Nanobody substitutions against a bacterial ACT domain-containing protein

The surface that the nanobody covers on this bacterial ACT domain-containing protein takes in a loop near the N-terminus, the helix preceding it, a helix near the C-terminus and a short stretch of strand. All structures and binding effects described here come from computer modelling, not measurement.

Target sequence: MLCYIDINRIGGFFMRVEQISVLLRNEPGVLSKILGTISNGDINILGLTINETAAFGELRLIVNDTQKTRELLEKIDISHNIVKVIVVKLPDRPGELLKIASLLSDYDINIDYIYTLSSGRKFAFVVIKSWDMPATQEILLEKEIEIVSIEEILSN

Starting nanobody: EVQLVESGGGLVRAGGSLRLSCAASLRISPDVYYGMGWFRQDPGKEREFVAAINEKGRILSYPDSVKGRFTISKDNARNAVYLQMNNLKPEDTAVYYCAVELAYRRSDEETRYWGQGTQVTVSS

Backbone model:
Amino acid sequence: MLCYIDINRIGGFFMRVEQISVLLRNEPGVLSKILGTISNGDINILGLTINETAAFGELRLIVNDTQKTRELLEKIDISHNIVKVIVVKLPDRPGELLKIASLLSDYDINIDYIYTLSSGRKFAFVVIKSWDMPATQEILLEKEIEIVSIEEILSN
Amino acid sequence: EVQLVESGGGLVRAGGSLRLSCAASLRISPDVYYGMGWFRQDPGKEREFVAAINEKGRILSYPDSVKGRFTISKDNARNAVYLQMNNLKPEDTAVYYCAVELAYRRSDEETRYWGQGTQVTVSS
């Protein structure tokens, strides 16, 4: 019996999810404006994180409608990029995130960031961005860690 | 930049077998990751994924509609992939397209290339 990874969907051979990345100036109200615009557009935020430095922040979003969100951000003149990330489905129990971090460290792969999306009762979706995404994907597949598509995230 | 040549399509009776092949003009280097595989398409519909295999020989997926009947394999020396299709059914009738998708270390750039397609027709 062949070992299958069930990615039964139309898409790429490299299993990526689109993340919207917004560079925030350190100004009052910019985040409120962005989140308000998204809310008014009837867009669900599946996950977000903010990475801040002294001069600026980076807002990272995964949403249920990437294209609509981009159009809304363009209308309010907010510059953004699409970043391709890997999302894994992990059991919702202690030590699972550590397993991912340790695994990539064992292969000398630097992790740019990790954050969680909304979780089900028995699992968590975890976003991974690293210095070598194709290698990260192969390592995860070799270790039989489930990589998920945006469609799989949305069906929960 | 990448050229794909498919062959092996044709007309076959239900229950029969066909073997599709696809050769790719790839430049292999340590910085390039790739997958090769097959999609199929009925007129007026979107392309449906059939099977894929990566440069290390890992089979990425078989959808339920073909699992157990179709097998993908590759020949590294020729940069070619093969789709063995057994126990063919009339619903397998479609144009079959070879595809290659490239990705690069430390880049978000991914590029997909398509072949011209080869017709598979399964008669009752």
């Amino acid at each position: 019996m062949l070992c299958y990874i069930d990615i039964n969907r139309i898409g790429g051979f490299f299993m990526r999810v689109e993340q919207i990345s917004v560079l925030l100036r350190n100004e009052p109200g910019v985040l409120s404006k962005i989140l308000g615009t998204i809310s008014n557009g009837d867009i669900n935020i599946l996950g977000l994180t903010i990475n801040e430095t002294a001069a600026f922040g980076e807002l990272r979003l995964i949403v249920n409608d990437t294209q609509k969100t981009r159009e809304l951000l363009e209308k309010i003149d907010i510059s953004h990029n699409i970043v391709k990330v890997i999302v894994v489905k992990l059991p919702d129990r202690p030590g699972e995130l550590l397993k991912i971090a340790s695994l990539l460290s064992d292969y000398d792969i630097n992790i740019d960031y990790i954050y969680t999306l909304s979780s089900g009762r028995k699992f968590a979706f975890v976003v991974i961005k690293s210095w070598d995404m194709p290698a990260t994907q192969e390592i995860l597949l070799e270790k039989e860690i489930e990589i998920v598509s945006i469609e799989e995230i949305l069906s929960n | 930049e990448v050229q794909l040549v498919e062959s092996g399509g044709g007309l076959v009776r239900a229950g029969g077998s066909l073997r599709l092949s696809c050769a790719a003009s790839l430049r292999i280097s340590p910085d390039v990751y790739y997958g090769m595989g097959w999609f199929r398409q009925d007129p007026g519909k979107e392309r449906e994924f059939v099977a894929a295999i990566n440069e290390k020989g890992r089979i990425l997926s078989y959808p339920d509609s073909v699992k157990g009947r179709f097998t993908i394999s590759k020949d590294n020396a020729r940069n070619a992939v093969y789709l063995q299709m057994n126990n063919l059914k009339p619903e397998d009738t479609a144009v079959y397209y070879c595809a290659v998708e490239l990705a690069y270390r430390r880049s978000d750039e991914e590029t997909r290339y398509w072949g011209q397609g080869t017709q598979v027709t399964v008669s009752s």

Numbering is sequential along each chain, with no antibody scheme. At the start, the target's loop residues Phe13 and Phe14 lie against the binder's framework and CDRs, while its Arg16, Lys129, Asp132 and Glu138 form salt bridges. Each trial modifies the running best and is compared with it.

The first trial, R112N in CDR3, scores about level with the start and is not kept. The binder's Arg112 hydrogen-bonds to the backbone of the target's Gly11, whereas the shorter asparagine only grazes the target's Ile7. The binder's Trp114 gains contact with Ile7, which may offset the lost bond.

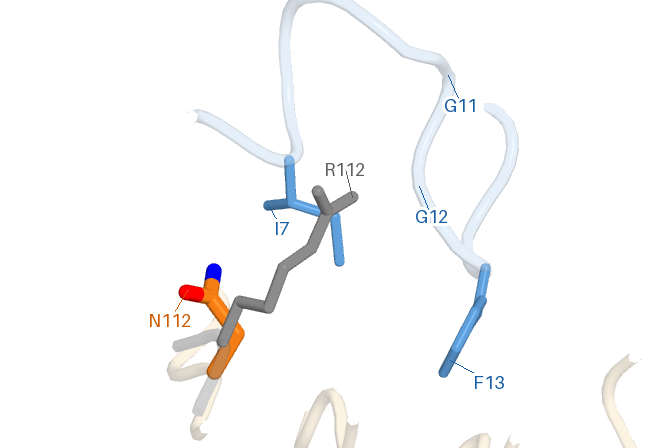
R112N near the target's Ile7, Gly11, Gly12 and Phe13, with the old side chain gray, the new one orange and target residues blue. Each close-up shows one of several predicted models, with close polar atoms joined by dashes; the description keeps to bonds found in a majority of the models.

R58Y+R106G is disfavored by the calculation. Arg58 in CDR2 pairs with the target's Glu138 and rests on Leu141, and Arg106 in CDR3 lies against the target's Trp131. The variant has no reliable pose, and the effects of the two substitutions cannot be separated.

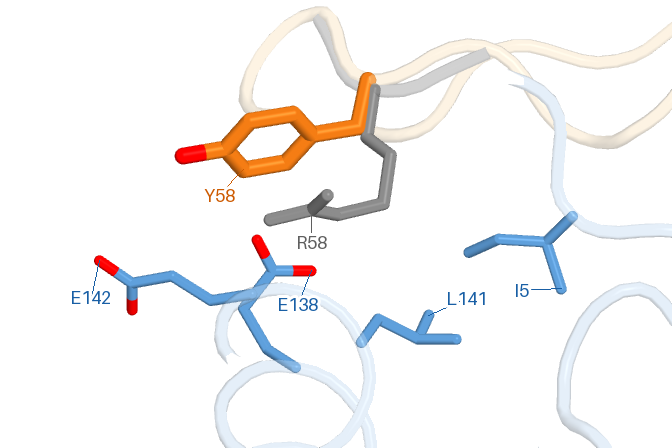
R58Y, laid onto the earlier pose, with the target's Ile5, Glu138, Leu141 and Glu142.

Y33V, in CDR1, scores far below the running best. The binder's Tyr33 covers the target's Phe14, Pro134 and Ala135 and hydrogen-bonds to Asp132. The model cannot place the variant confidently, but valine has neither the ring to span these residues nor the hydroxyl for the bond.

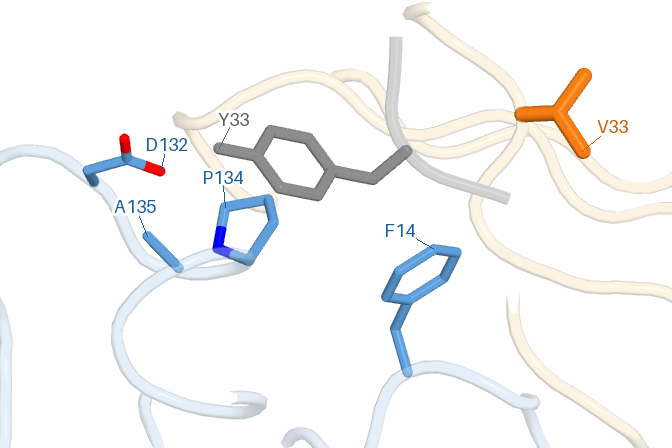
Y33V, laid onto the earlier pose, with the target's Phe14, Asp132, Pro134 and Ala135.

With E110W+R112Q in CDR3, the nanobody is expected to be a weaker binder. Glu110 touches the target's Phe14 and pairs with Arg16, while Arg112 bonds to the Gly11 backbone. Tryptophan may be too bulky here, though without a dependable pose neither substitution can be singled out.

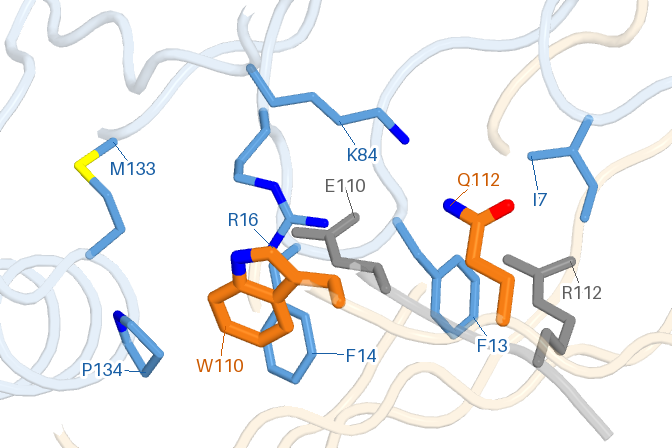
E110W+R112Q with the target's Ile7, Phe13, Phe14, Arg16, Lys84, Met133 and Pro134.

E110T scores above the start and becomes the running best. Threonine keeps the contact with the target's Phe14 but gives up the Arg16 salt bridge. The binder's Asp108 leaves the target's Lys129 for Val83 and the Lys84 backbone, and its Phe49 meets the target's Ile7. An uncharged residue of modest size may let CDR3 settle more closely.

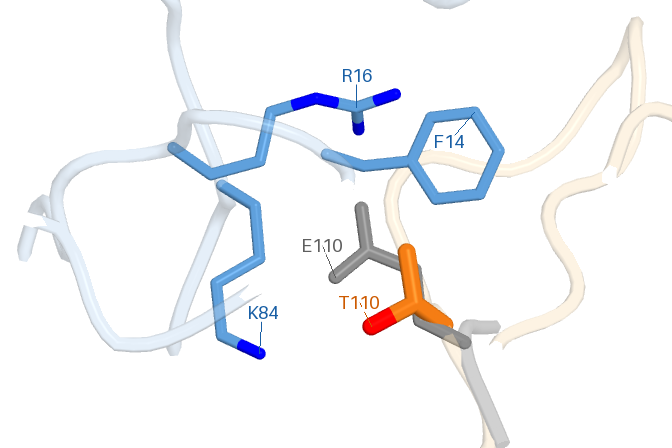
E110T with the target's Phe14, Arg16 and Lys84.

The calculation strongly disfavors L60R+D108Y. Leu60 in CDR2 lies on the target's Phe13, and Asp108 in CDR3 hydrogen-bonds to Arg16 and the Lys84 backbone. No trustworthy pose emerges. Either a charge beside Phe13 or a large ring against the strand could be responsible.

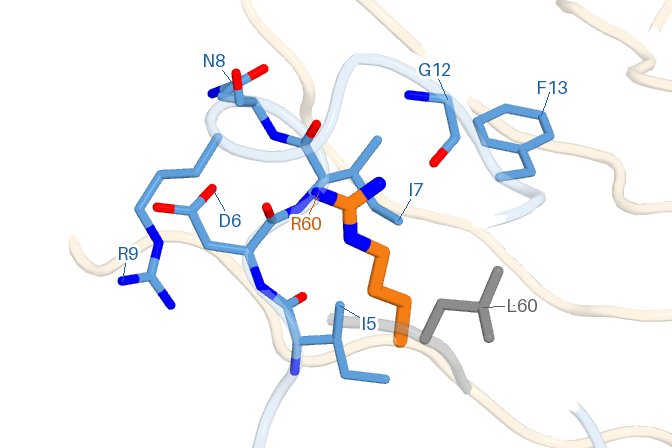
L60R, laid onto the earlier pose, with the target's Ile5, Asp6, Ile7, Asn8, Arg9, Gly12 and Phe13.

G35A, in CDR1, is expected to give a stronger binder and is carried forward. Glycine hardly reaches the target's Phe13 and Phe14, whereas alanine's methyl group meets both. It probably fills a small nonpolar gap beside the rings.

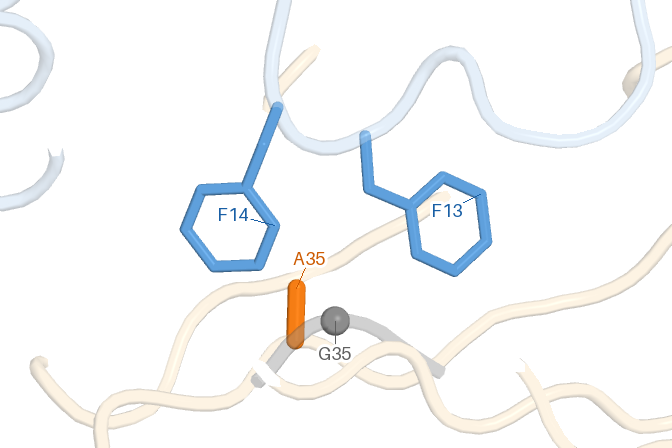
G35A with the target's Phe13 and Phe14.

T110L makes no appreciable difference to the calculation, so threonine stays. Leucine holds the contact with the target's Phe14 and extends to Arg16. The binder's Glu101 gains a hydrogen bond to the Phe14 backbone while its Asp108 loses one to Arg16, plausibly an even trade.

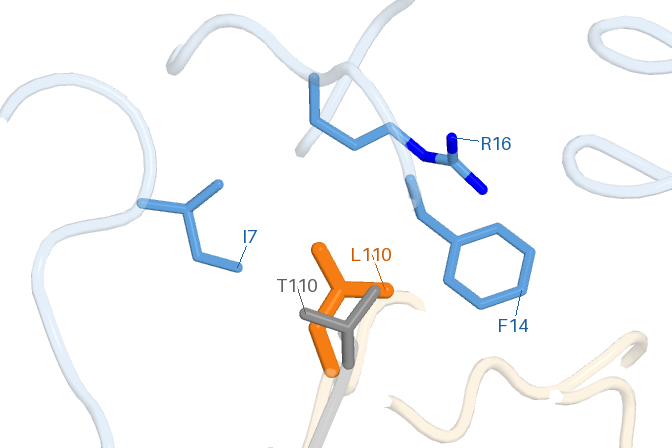
T110L with the target's Ile7, Phe14 and Arg16.

R105E, in CDR3, scores far below the running best. The binder's Arg105 lies against the target's Asp132 and forms a salt bridge with it. The variant's pose is uncertain, but reversing the charge would be expected to turn that attraction into repulsion.

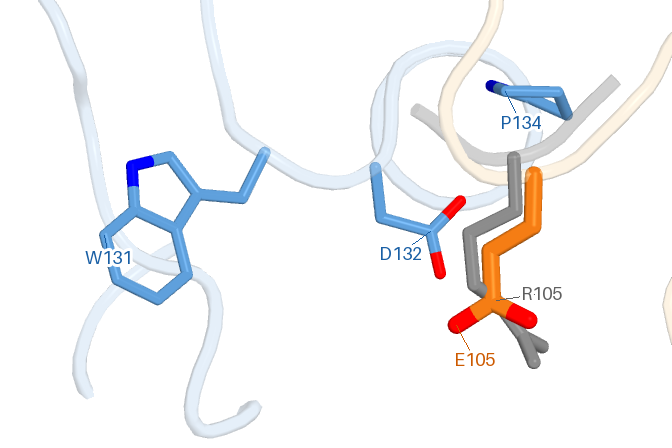
R105E with the target's Trp131, Asp132 and Pro134.

E101S+R112Q is predicted to be a weaker binder. In CDR3, serine still touches the target's Phe13 and Phe14 but lacks Glu101's hydrogen bond to the Phe13 backbone. Gln112 bonds to the target's Gly11, which arginine only brushes in the running best. Elsewhere, Ala35 loses the target's Phe14 and Asp108 loses its Arg16 bond. Shortening residue 101 is a plausible cause, though it is not tested alone.

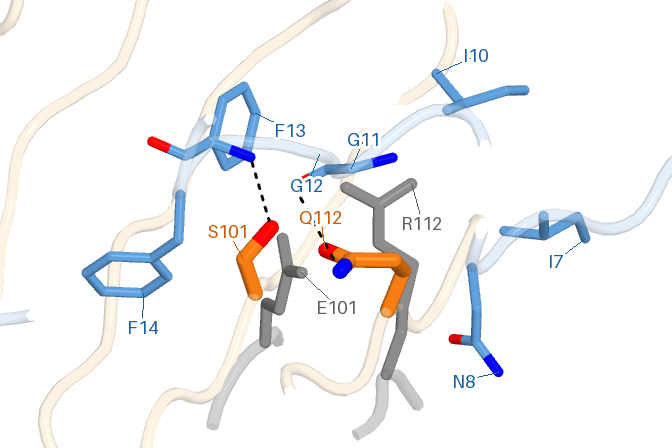
E101S+R112Q with the target's Ile7, Asn8, Ile10, Gly11, Gly12, Phe13 and Phe14.

Y34H+T110G is heavily disfavored. Residue 34 in CDR1 only skims the target's Phe14 as either tyrosine or histidine, while Gly110 has no lasting contact where threonine touched that ring. The binder's Tyr33 also loses Phe14, and its Asp108 drops its Arg16 and Lys84 bonds and returns to Lys129. Glycine may loosen CDR3, although the histidine could contribute too.

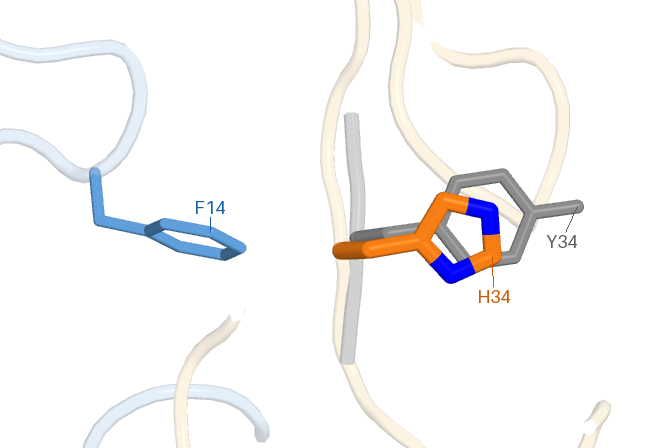
Y34H with the target's Phe14.

R58Y+T110L scores above the running best and replaces it. Tyr58 gives up arginine's salt bridge to the target's Glu138 but stays on Leu141 and Glu142, and Leu110 reaches the target's Ile7 as well as Phe14. The pose shifts: the binder's Asn54 loses its bond to Glu138, and its Tyr33 and Glu55 move against that residue, the latter despite their like charges. Since T110L alone changed little, the gain seems to need Tyr58, at least alongside leucine. This also casts suspicion on R106G in the earlier pairing.

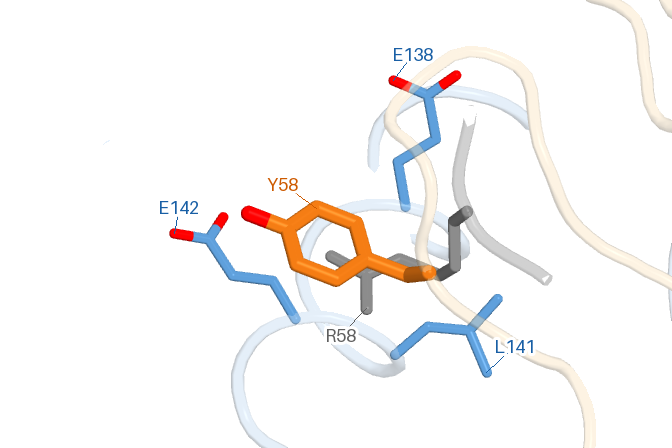
R58Y with the target's Glu138, Leu141 and Glu142.

The calculation favors I59T+D108Q, and both substitutions are kept. Residue 59 in CDR2 is only marginally in contact with the target's Leu141 before and after. Gln108 loses aspartate's salt bridge to the target's Lys129 but hydrogen-bonds to the backbone of Ile82 as well as Lys84. The binder's Leu60 also trades Leu141 for Met15. An amide, able to both donate and accept hydrogen bonds, may suit the strand, but neither substitution is isolated.

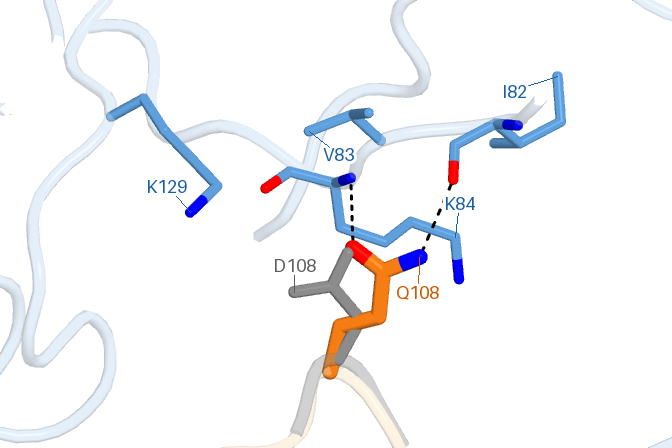
D108Q with the target's Ile82, Val83, Lys84 and Lys129.

Y33Q is expected to be a much weaker binder, and its pose is unresolved. Tyr33 now lies against the target's Phe14, Pro134, Ala135 and Glu138 and still bonds to Asp132. Glutamine can form hydrogen bonds but has no broad, flat face. Together with Y33V, this suggests that the ring matters.

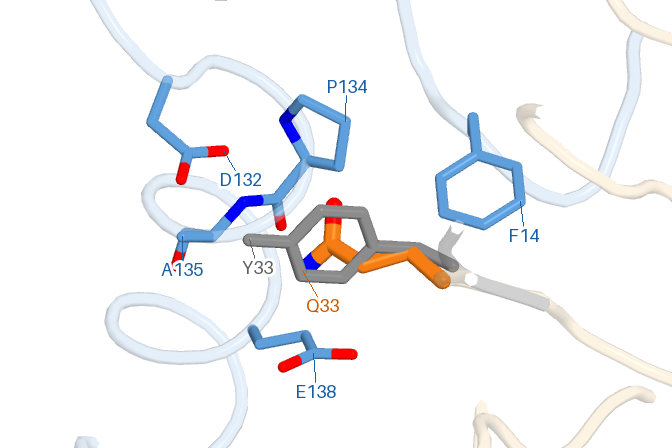
Y33Q, laid onto the earlier pose, with the target's Phe14, Asp132, Pro134, Ala135 and Glu138.

T59F+E101I falls far below the running best in the calculation. Thr59 is peripheral, whereas Glu101 runs along the target's Gly12, Phe13 and Phe14 and bonds to the backbone of both phenylalanines. Isoleucine's side chain cannot make those bonds, a likely cost, though the variant has no reliable pose and Phe59 may share responsibility.

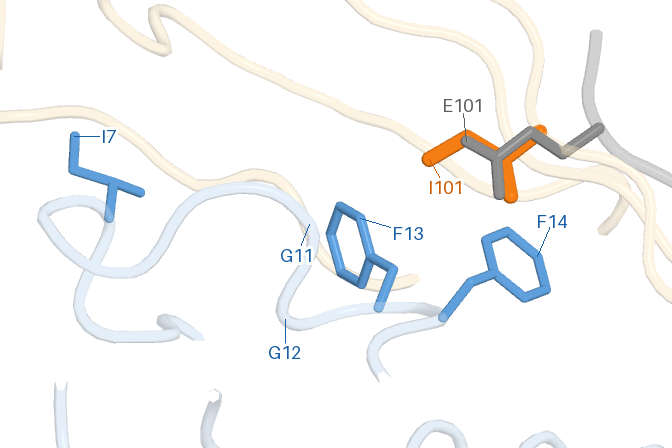
E101I with the target's Ile7, Gly11, Gly12, Phe13 and Phe14.

A103V, in CDR3, is strongly disfavored. The binder's Ala103 fits against the target's Phe14 and Pro134. The model finds no convincing placement for the variant, perhaps because this space cannot hold a branched side chain.

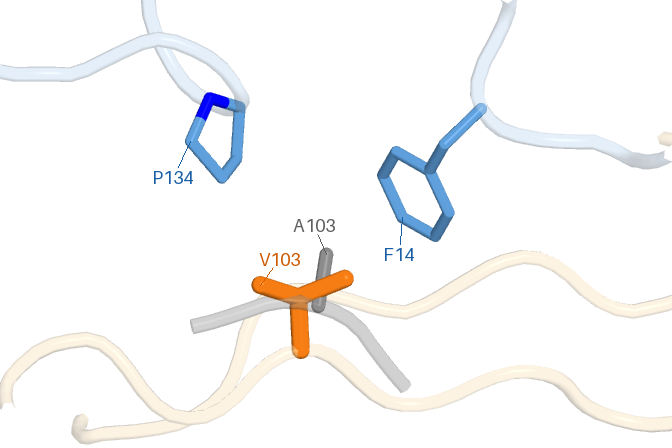
A103V, laid onto the earlier pose, with the target's Phe14 and Pro134.

Y58S+R112K scores much the same as the running best and is not adopted. Ser58 keeps the target's Leu141 but loses Glu142, and Lys112 keeps the Gly11 backbone bond but loses Ile7. The binder's Leu110 also leaves Ile7, and its Glu46 loses a salt bridge to the target's Arg9. The contacts do not explain why these losses cost so little.

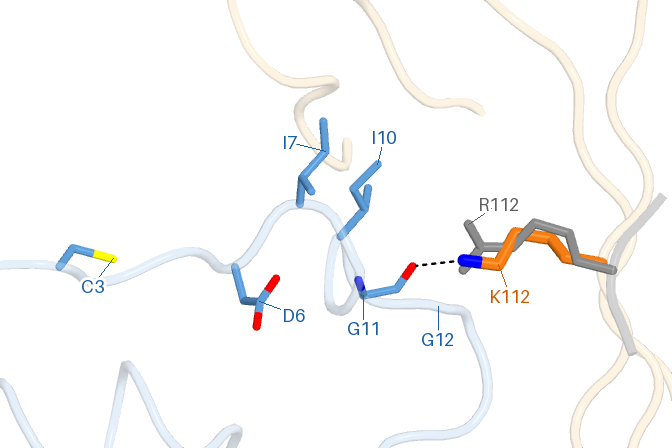
R112K with the target's Cys3, Asp6, Ile7, Ile10, Gly11 and Gly12.

A35L scores below the running best. Leucine touches the target's Phe13 and Phe14 just as alanine does, but the binder's Leu60 moves from Met15 back to Leu141 and its Glu55 leaves Glu138. The larger side chain probably overfills the gap and nudges CDR2 aside.

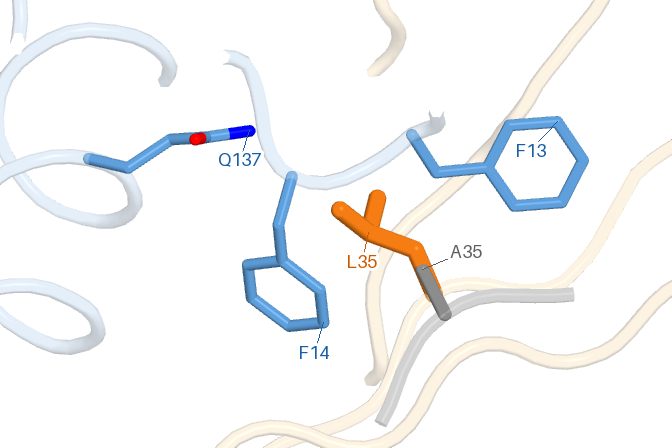
A35L with the target's Phe13, Phe14 and Gln137.

The best design overall carries G35A+R58Y+I59T+D108Q+E110L. It scores far above the start, and its interface is predicted with confidence.

Final nanobody: EVQLVESGGGLVRAGGSLRLSCAASLRISPDVYYAMGWFRQDPGKEREFVAAINEKGYTLSYPDSVKGRFTISKDNARNAVYLQMNNLKPEDTAVYYCAVELAYRRSQELTRYWGQGTQVTVSS

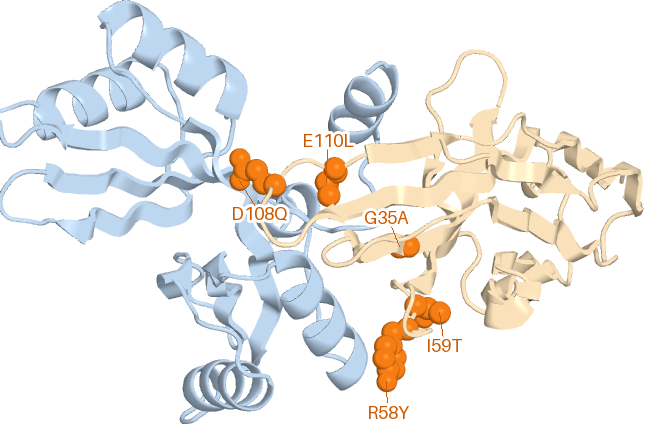
The final complex, with the target pale blue, the binder pale orange and side chains that differ from the start as orange spheres.

The predictions favor a binder that closely encloses the target's Phe13 and Phe14. The binder's Phe39, Phe49, Ala52, Leu60 and Ala99 surround Phe13, and Glu101 bonds to the loop's backbone. Alanine is preferred at binder position 35 over glycine or leucine, and at 103 over valine. Position 110 does well with uncharged, mid-sized threonine or leucine. Around this core, the predictions favor tyrosine at 33 and a positive charge at 105, both engaging the target's Asp132. Tyr58 on the helix and Gln108 on the strand belong to favored pairs, though positions 58 and 112 appear fairly tolerant.

The calculations argue against removing the ring at binder position 33, reversing the charge at 105 or adding bulk at 35 and 103. On the less certain evidence of paired substitutions, they also discourage replacing Glu101, removing the side chain at 106 or 110, and placing arginine at 60, tyrosine at 108 or tryptophan at 110. The starting salt bridges to the target's Arg16, Lys129 and Glu138 appear dispensable.